A phenylalanine sits on a strand of the endoribonuclease YoeB from Oribacterium sinus, between a lysine-rich helix and a helix lined with acidic side chains. That patch is the target for the nanobody followed here. Every structure and every change in binding described is a computed prediction, and none has been measured.

Target sequence: MYELKFTKQASKDYKKALQSNLKDIFEKILDELEQNPYQPPTEKLLGYPIPTFSKRVNIKHRIVYNVDNENNVVKILSMWSHYETI

Starting nanobody: QVQLQESGGGLVQAGGSLRLSCAASGNISSFVSSGWYRQAPGKEREFVASILLAGRTDYADSVKGRFTISRDNAKNTVYLQMNSLKPEDTAVYYCAVSKSYRLTSVAQADYWGQGTQVTVSS

Folding the sequences together gives this model.
């Protein structure tokens, strides 16, 4: 079981997600990340100092997160836009 | 800085009700969960209830069915409605906020209020 922690940007994104028709999909993916952040499908993002991944929500949105396995923490970095625009 | 102001504590007879409030101010935009904890004299602080930004709630087994957590987003205020109070509910009640998706352990809380005393007489 992993603790999910939100950055300031991810919290802003989450508020938008909760006001959208995608609320249930975002909640389902967050629950899945809590259980296993490595469960496919997920895409590992290159160029980050700690293991960083992206799970697709739909054609527009992804949840970008990193994993601290020593502390069992998943830090949610963003979830409302493509990670390339971050 | 984050400021959490609890109110609504007091002395009540067993079987009675109280409503606690926690008003949050300051740099609060990053929090995704809120909750209540309590600490009786000589005991460790324990989880009571939490509410996520999405509205999902969680309760300690000892308070399920008696306590209800809720939130007013316009006022940045979290409430704890406590019904059917028992002497064993006597404690200092602390409001907490967190960047964590779940708020069920003491370690998950990022900021604490100063606490409000609830005393339930038999």
């Amino acid at each position: 079981m992993y603790e999910l922690k939100f950055t300031k940007q991810a919290s802003k994104d989450y508020k938008k997600a909760l006001q959208s028709n995608l609320k249930d999909i975002f909640e389902k993916i967050l629950d899945e990340l809590e259980q296993n952040p490595y469960q496919p499908p997920t895409e590992k993002l290159l160029g980050y100092p700690i293991p960083t991944f992206s799970k697709r929500v739909n054609i527009k949105h992804r949840i970008v997160y990193n994993v601290d396995n020593e502390n069992n923490v998943v830090k949610i970095l963003s979830m409302w836009s493509h990670y390339e625009t971050i | 800085q984050v400021q959490l102001q609890e109110s609504g504590g007091g002395l009540v007879q067993a079987g009675g009700s109280l409503r606690l409030s926690c008003a949050a101010s300051g740099n609060i935009s990053s929090f995704v969960s809120s909750g209540w904890y309590r600490q009786a004299p000589g005991k460790e602080r324990e989880f009571v209830a939490s509410i996520l930004l999405a509205g999902r709630t969680d309760y300690a087994d000892s308070v399920k069915g008696r306590f209800t957590i809720s939130r007013d987003n316009a006022k940045n205020t979290v409430y704890l409605q406590m019904n059917s109070l028992k002497p064993e509910d006597t404690a200092v009640y602390y409001c907490a906020v967190s960047k964590s998706y779940r708020l069920t352990s003491v370690a998950q809380a990022d900021y604490w209020g100063q606490g409000t005393q609830v005393t339930v007489s038999s």

Residues are numbered sequentially along each chain, not by an antibody scheme. In the starting model, the binder's CDR3 pairs with the target strand at Leu4 and Phe6 and reaches the acidic Glu27, Asp31 and Glu34. CDR1 and CDR2 meet the helix carrying Ser11, Tyr14 and Lys15. Each trial mutates the binder and is compared with the best design so far.

What does Val32Lys + Tyr101Val do to CDR1 and CDR3?

Result: Predicted affinity is far lower. Binder Val32 originally rests against target Phe6, Ser11 and Tyr14, while Tyr101 spans the strand and the acidic helix. The variant cannot be placed reliably, so its contacts are unknown, and neither mutation can be blamed alone.

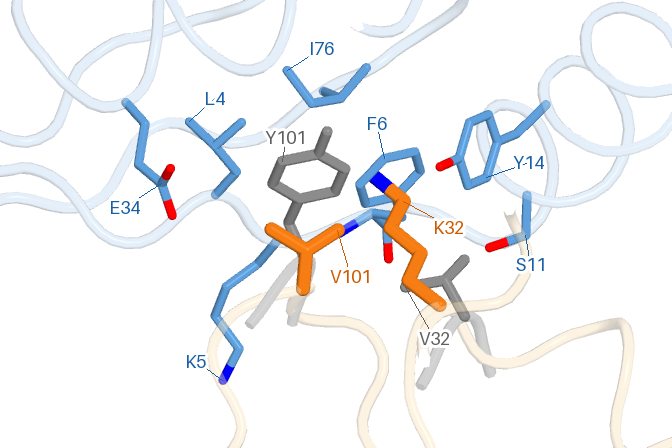
Val32Lys + Tyr101Val laid onto the earlier pose near target Leu4, Phe6, Tyr14 and Glu34, with old side chains gray, new ones orange and target residues blue. These views use one predicted model apiece and draw its polar contacts as dashes; the text counts only contacts that most of the models share.

How does Arg102Val fare in CDR3?

Result: The nanobody is predicted to bind much more weakly. Arginine forms salt bridges with target Asp31 and Glu34, whereas valine only grazes Glu34. Bridges from binder Arg56 to Glu27 and binder Asp110 to Lys5 also vanish. A long, positive side chain probably suits this acidic surface better than a short, greasy one.

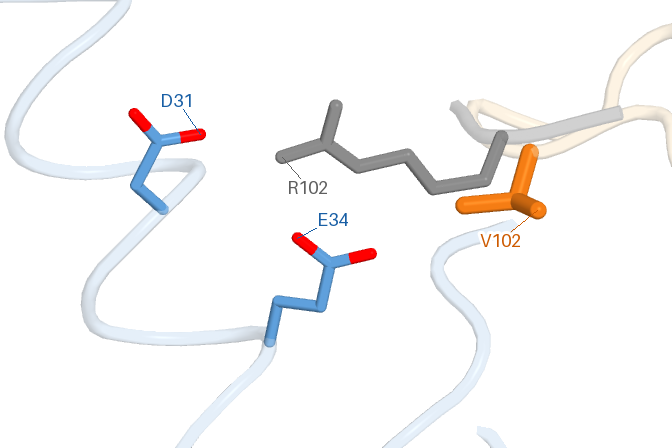
Arg102Val beside target Asp31 and Glu34.

What happens next door with Tyr101Arg?

Result: The mutation is predicted to be harmless, but offers no gain and is not kept. Arginine preserves the backbone hydrogen bond to target Leu4 and the packing against Leu4, Phe6 and Leu30, and forms salt bridges with Glu27, Asp31 and Glu34. Losses elsewhere, including binder Arg102's bridge to Asp31, may offset these.

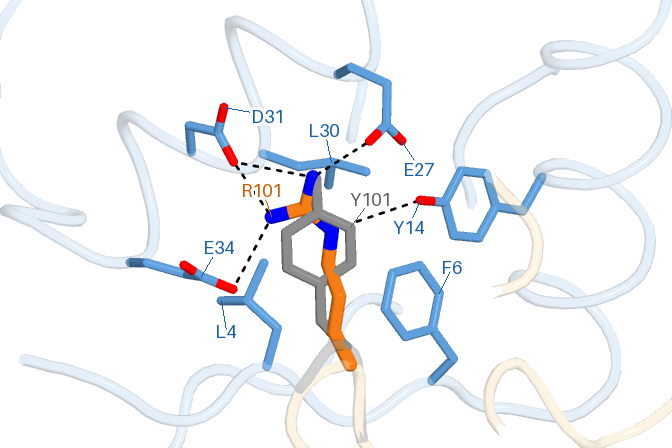
Tyr101Arg among target Leu4, Phe6, Glu27, Asp31 and Glu34.

Does Ser29Tyr + Ser30Asp in CDR1 change anything?

Result: Predicted affinity stays about level. The serines make hydrogen bonds, involving backbone atoms, with target Lys15 and Ser11, while their replacements merely brush the helix. Those bonds therefore seem to contribute little.

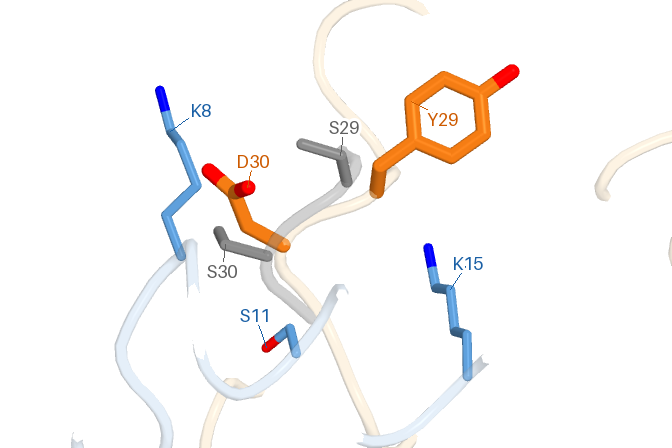
Ser29Tyr + Ser30Asp near target Lys8, Ser11 and Lys15.

What about Arg56Ile + Arg102Ile, in CDR2 and CDR3?

Result: The modelled interaction gets far weaker. Between them, the two arginines pair with target Glu27, Asp31 and Glu34, which isoleucine cannot do. Lost charge pairing is a plausible cause, though there is no trustworthy model of the new complex to check.

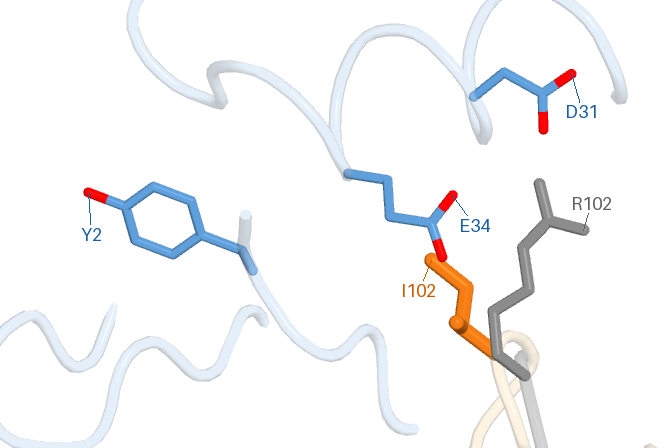
Arg102Ile laid onto the earlier pose, near target Tyr2, Asp31 and Glu34.

How does the interface respond to Tyr101Gly?

Result: This is predicted to be very harmful. Tyrosine lies against target Leu4, Phe6, Leu30 and Glu34 and hydrogen-bonds to Glu27 and Asp31. Glycine hardly reaches Leu4, and the nanobody shifts, giving up CDR1 hydrogen bonds while finding others through CDR3. Both the missing side chain and the added flexibility could matter.

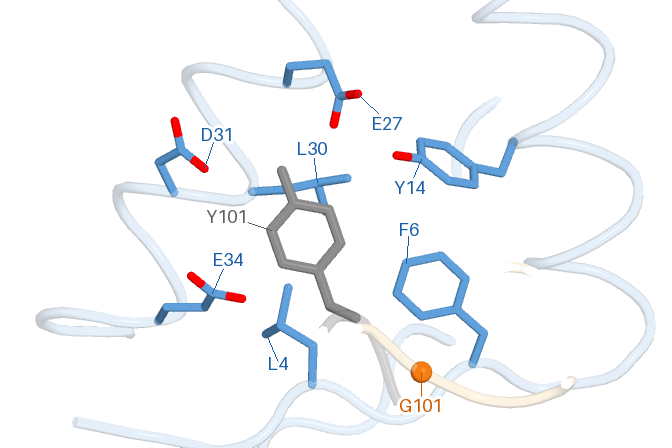
Tyr101Gly with target Leu4, Phe6, Leu30 and nearby acidic residues.

And Tyr101Ala?

Result: Predicted binding is again much weaker. Alanine retains the backbone hydrogen bond to target Leu4 but none of tyrosine's side-chain contacts. Strand pairing alone is apparently not enough at this position.

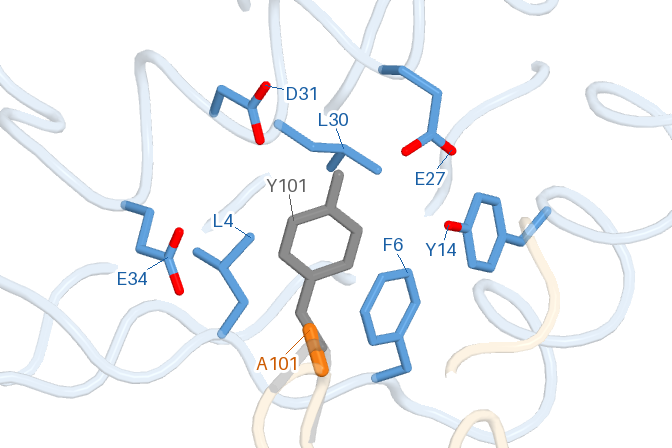
Tyr101Ala facing target Leu4, Phe6 and Leu30.

Where does Tyr101Leu land?

Result: Predicted affinity is about unchanged, so the starting nanobody remains the best design so far. Leucine holds the backbone bond and nestles against target Leu4, Phe6 and Tyr14, without tyrosine's hydrogen bonds to the acids. Tyrosine, arginine and leucine all cover Leu4 and Phe6, which suggests that filling this space is the main requirement.

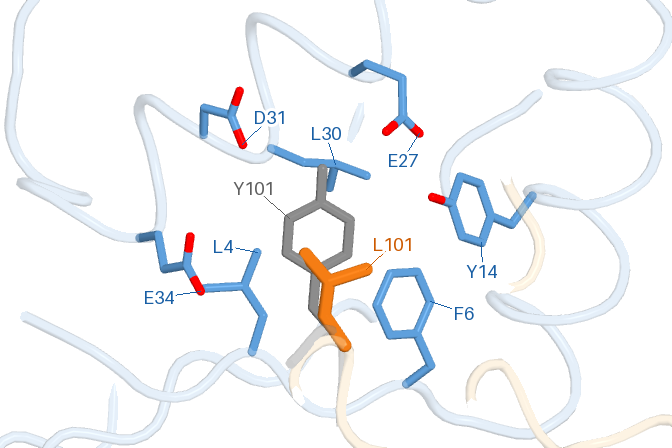
Tyr101Leu with target Leu4, Phe6, Tyr14 and Leu30.

What comes of Lys99Ile + Tyr101Arg?

Result: The pair is predicted to bind more tightly and becomes the best design so far. Binder Ile99 maintains the backbone bond to target Phe6 and adds packing against Lys5, while Arg101 again bridges the acids. Since Tyr101Arg alone is neutral, Lys99Ile appears to make the difference, at least alongside arginine. It may help by covering the hydrocarbon stem of Lys5 and removing a like charge nearby.

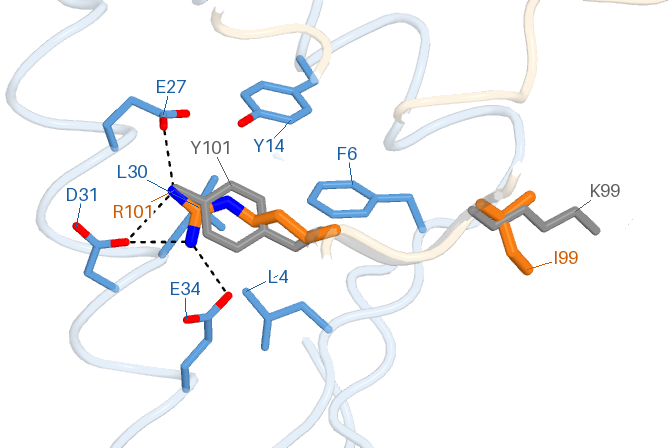
Lys99Ile + Tyr101Arg with target Leu4, Phe6, Glu27, Asp31 and Glu34.

What is the effect of Asp58Tyr in CDR2?

Result: It is predicted to be helpful and is carried forward. Neither aspartate nor tyrosine makes a lasting contact with the target, so the contacts do not explain the gain.

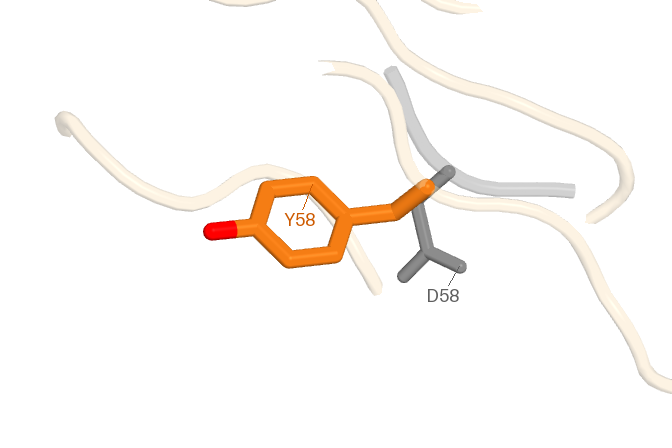
Asp58Tyr, with no target residue close enough to be drawn.

How does Val32Ile + Arg101Tyr compare?

Result: The modelled interaction is about as strong as before, and Val32 and Arg101 stay. Isoleucine touches target Phe6, Ser11 and Tyr14 just as valine does. Tyrosine trades arginine's salt bridges for hydrogen bonds to Glu27 and Asp31 while covering the same hydrophobic residues, consistent with their earlier tie.

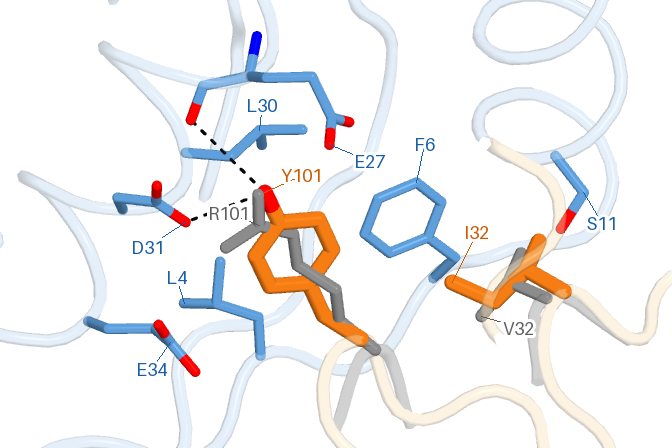
Val32Ile + Arg101Tyr with target Leu4, Phe6, Ser11, Glu27 and Asp31.

What follows from Leu52Asn + Ile99Val?

Result: Predicted affinity is higher, and both mutations join the best design so far. Valine, like isoleucine, leans on target Lys5 and pairs with the Phe6 backbone. Binder position 52, in CDR2, has no steady target contact before or after. The contacts offer no clear reason, and the credit cannot be divided.

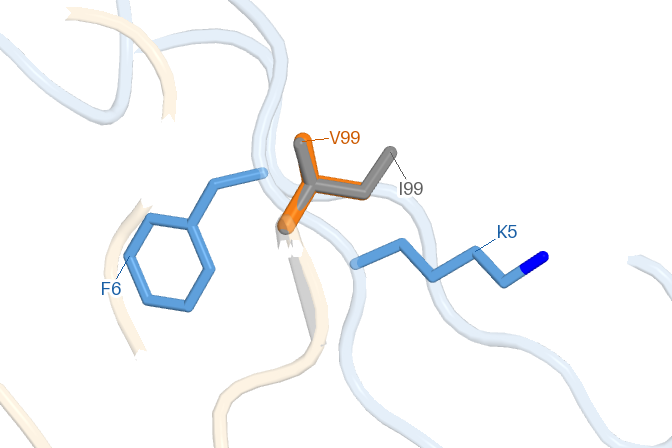
Ile99Val beside target Lys5 and Phe6.

What does a hydroxyl do in Val32Ser?

Result: The variant is predicted to bind more weakly. Serine still touches target Phe6 and hydrogen-bonds to Ser11, but loses valine's contact with Tyr14. The polar bond seems a poor exchange for nonpolar contact with both aromatic rings.

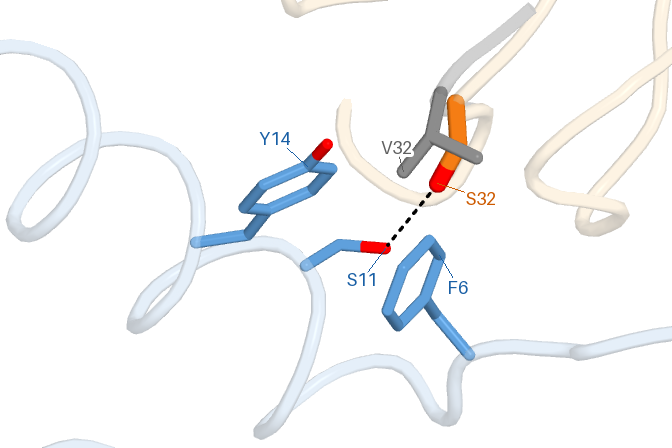
Val32Ser among target Phe6, Ser11 and Tyr14.

How about Val32Leu + Arg102Asn?

Result: The modelled interaction gets weaker. Leucine meets the same target residues as valine, while asparagine replaces the salt bridge to Glu34 with a hydrogen bond. Packing also changes elsewhere, with binder Val99 leaving target Lys5. The lost charge, the bulkier leucine or both could be responsible.

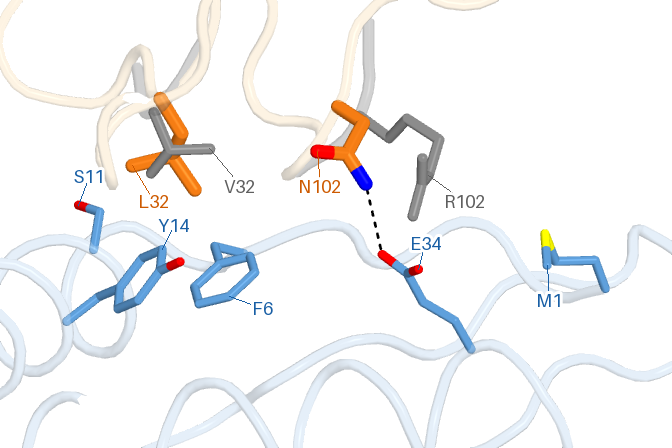
Val32Leu + Arg102Asn with target Phe6, Ser11, Tyr14 and Glu34.

What does Ser29Gly + Arg56Gln bring?

Result: Predicted affinity holds roughly steady, and the pair is not adopted. Glycine preserves the backbone hydrogen bond with target Lys15. Glutamine swaps salt bridges to Glu27 and Asp31 for a hydrogen bond to Glu27, but binder Arg102 picks up Asp31, which may compensate.

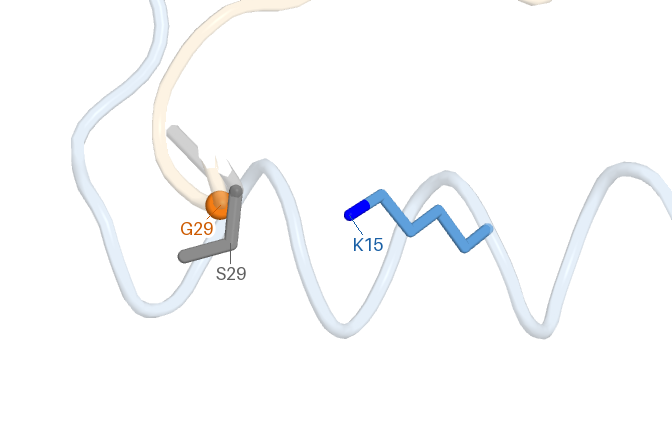
Ser29Gly beside target Lys15.

And how does Ser29Thr + Val32Ile perform?

Result: The mutations are predicted to be harmless, without displacing the best design so far. Each adds a carbon and keeps its partners: threonine the backbone bond with target Lys15, and isoleucine the packing against Phe6, Ser11 and Tyr14.

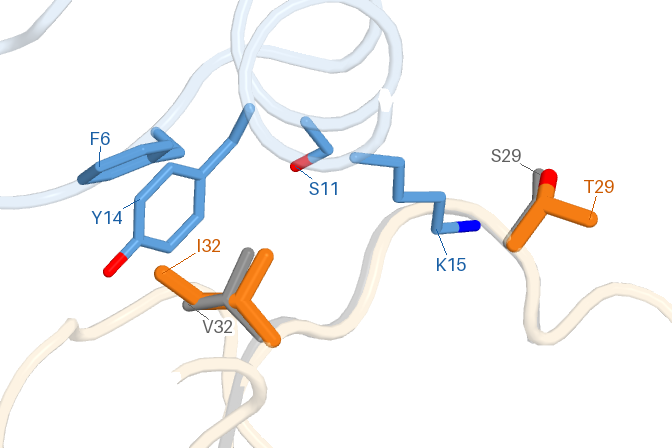
Ser29Thr + Val32Ile with target Phe6, Ser11, Tyr14 and Lys15.

The best design overall carries Leu52Asn + Asp58Tyr + Lys99Val + Tyr101Arg and is predicted to bind far more tightly than the starting nanobody.

Final sequence: QVQLQESGGGLVQAGGSLRLSCAASGNISSFVSSGWYRQAPGKEREFVASINLAGRTYYADSVKGRFTISRDNAKNTVYLQMNSLKPEDTAVYYCAVSVSRRLTSVAQADYWGQGTQVTVSS

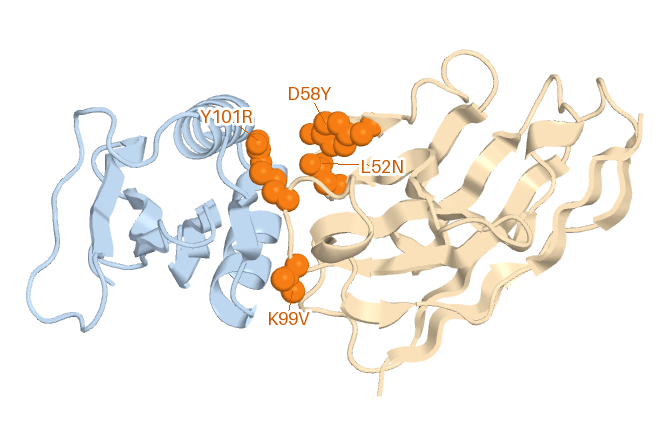
The whole final complex, with the target pale blue, the binder pale orange and side chains that differ from the start as orange spheres.

For this target, the predictions favor a CDR3 that pairs its backbone with Leu4 and Phe6. Binder position 101 needs a side chain large enough to cover those residues: arginine, tyrosine and leucine serve about equally. Position 99 appears to prefer valine or isoleucine to lysine beside target Lys5, and the same two residues suit position 32, against Phe6 and Tyr14.

Toward the acidic helix, the predictions favor arginine at binder position 102, while Arg56 looks more replaceable, as do the serines at 29 and 30. Tyr58, and Asn52 together with Val99, are worth keeping, though their predicted benefit is unexplained. Avoid glycine or alanine at 101, serine at 32, and a branched hydrophobic residue in place of Arg102.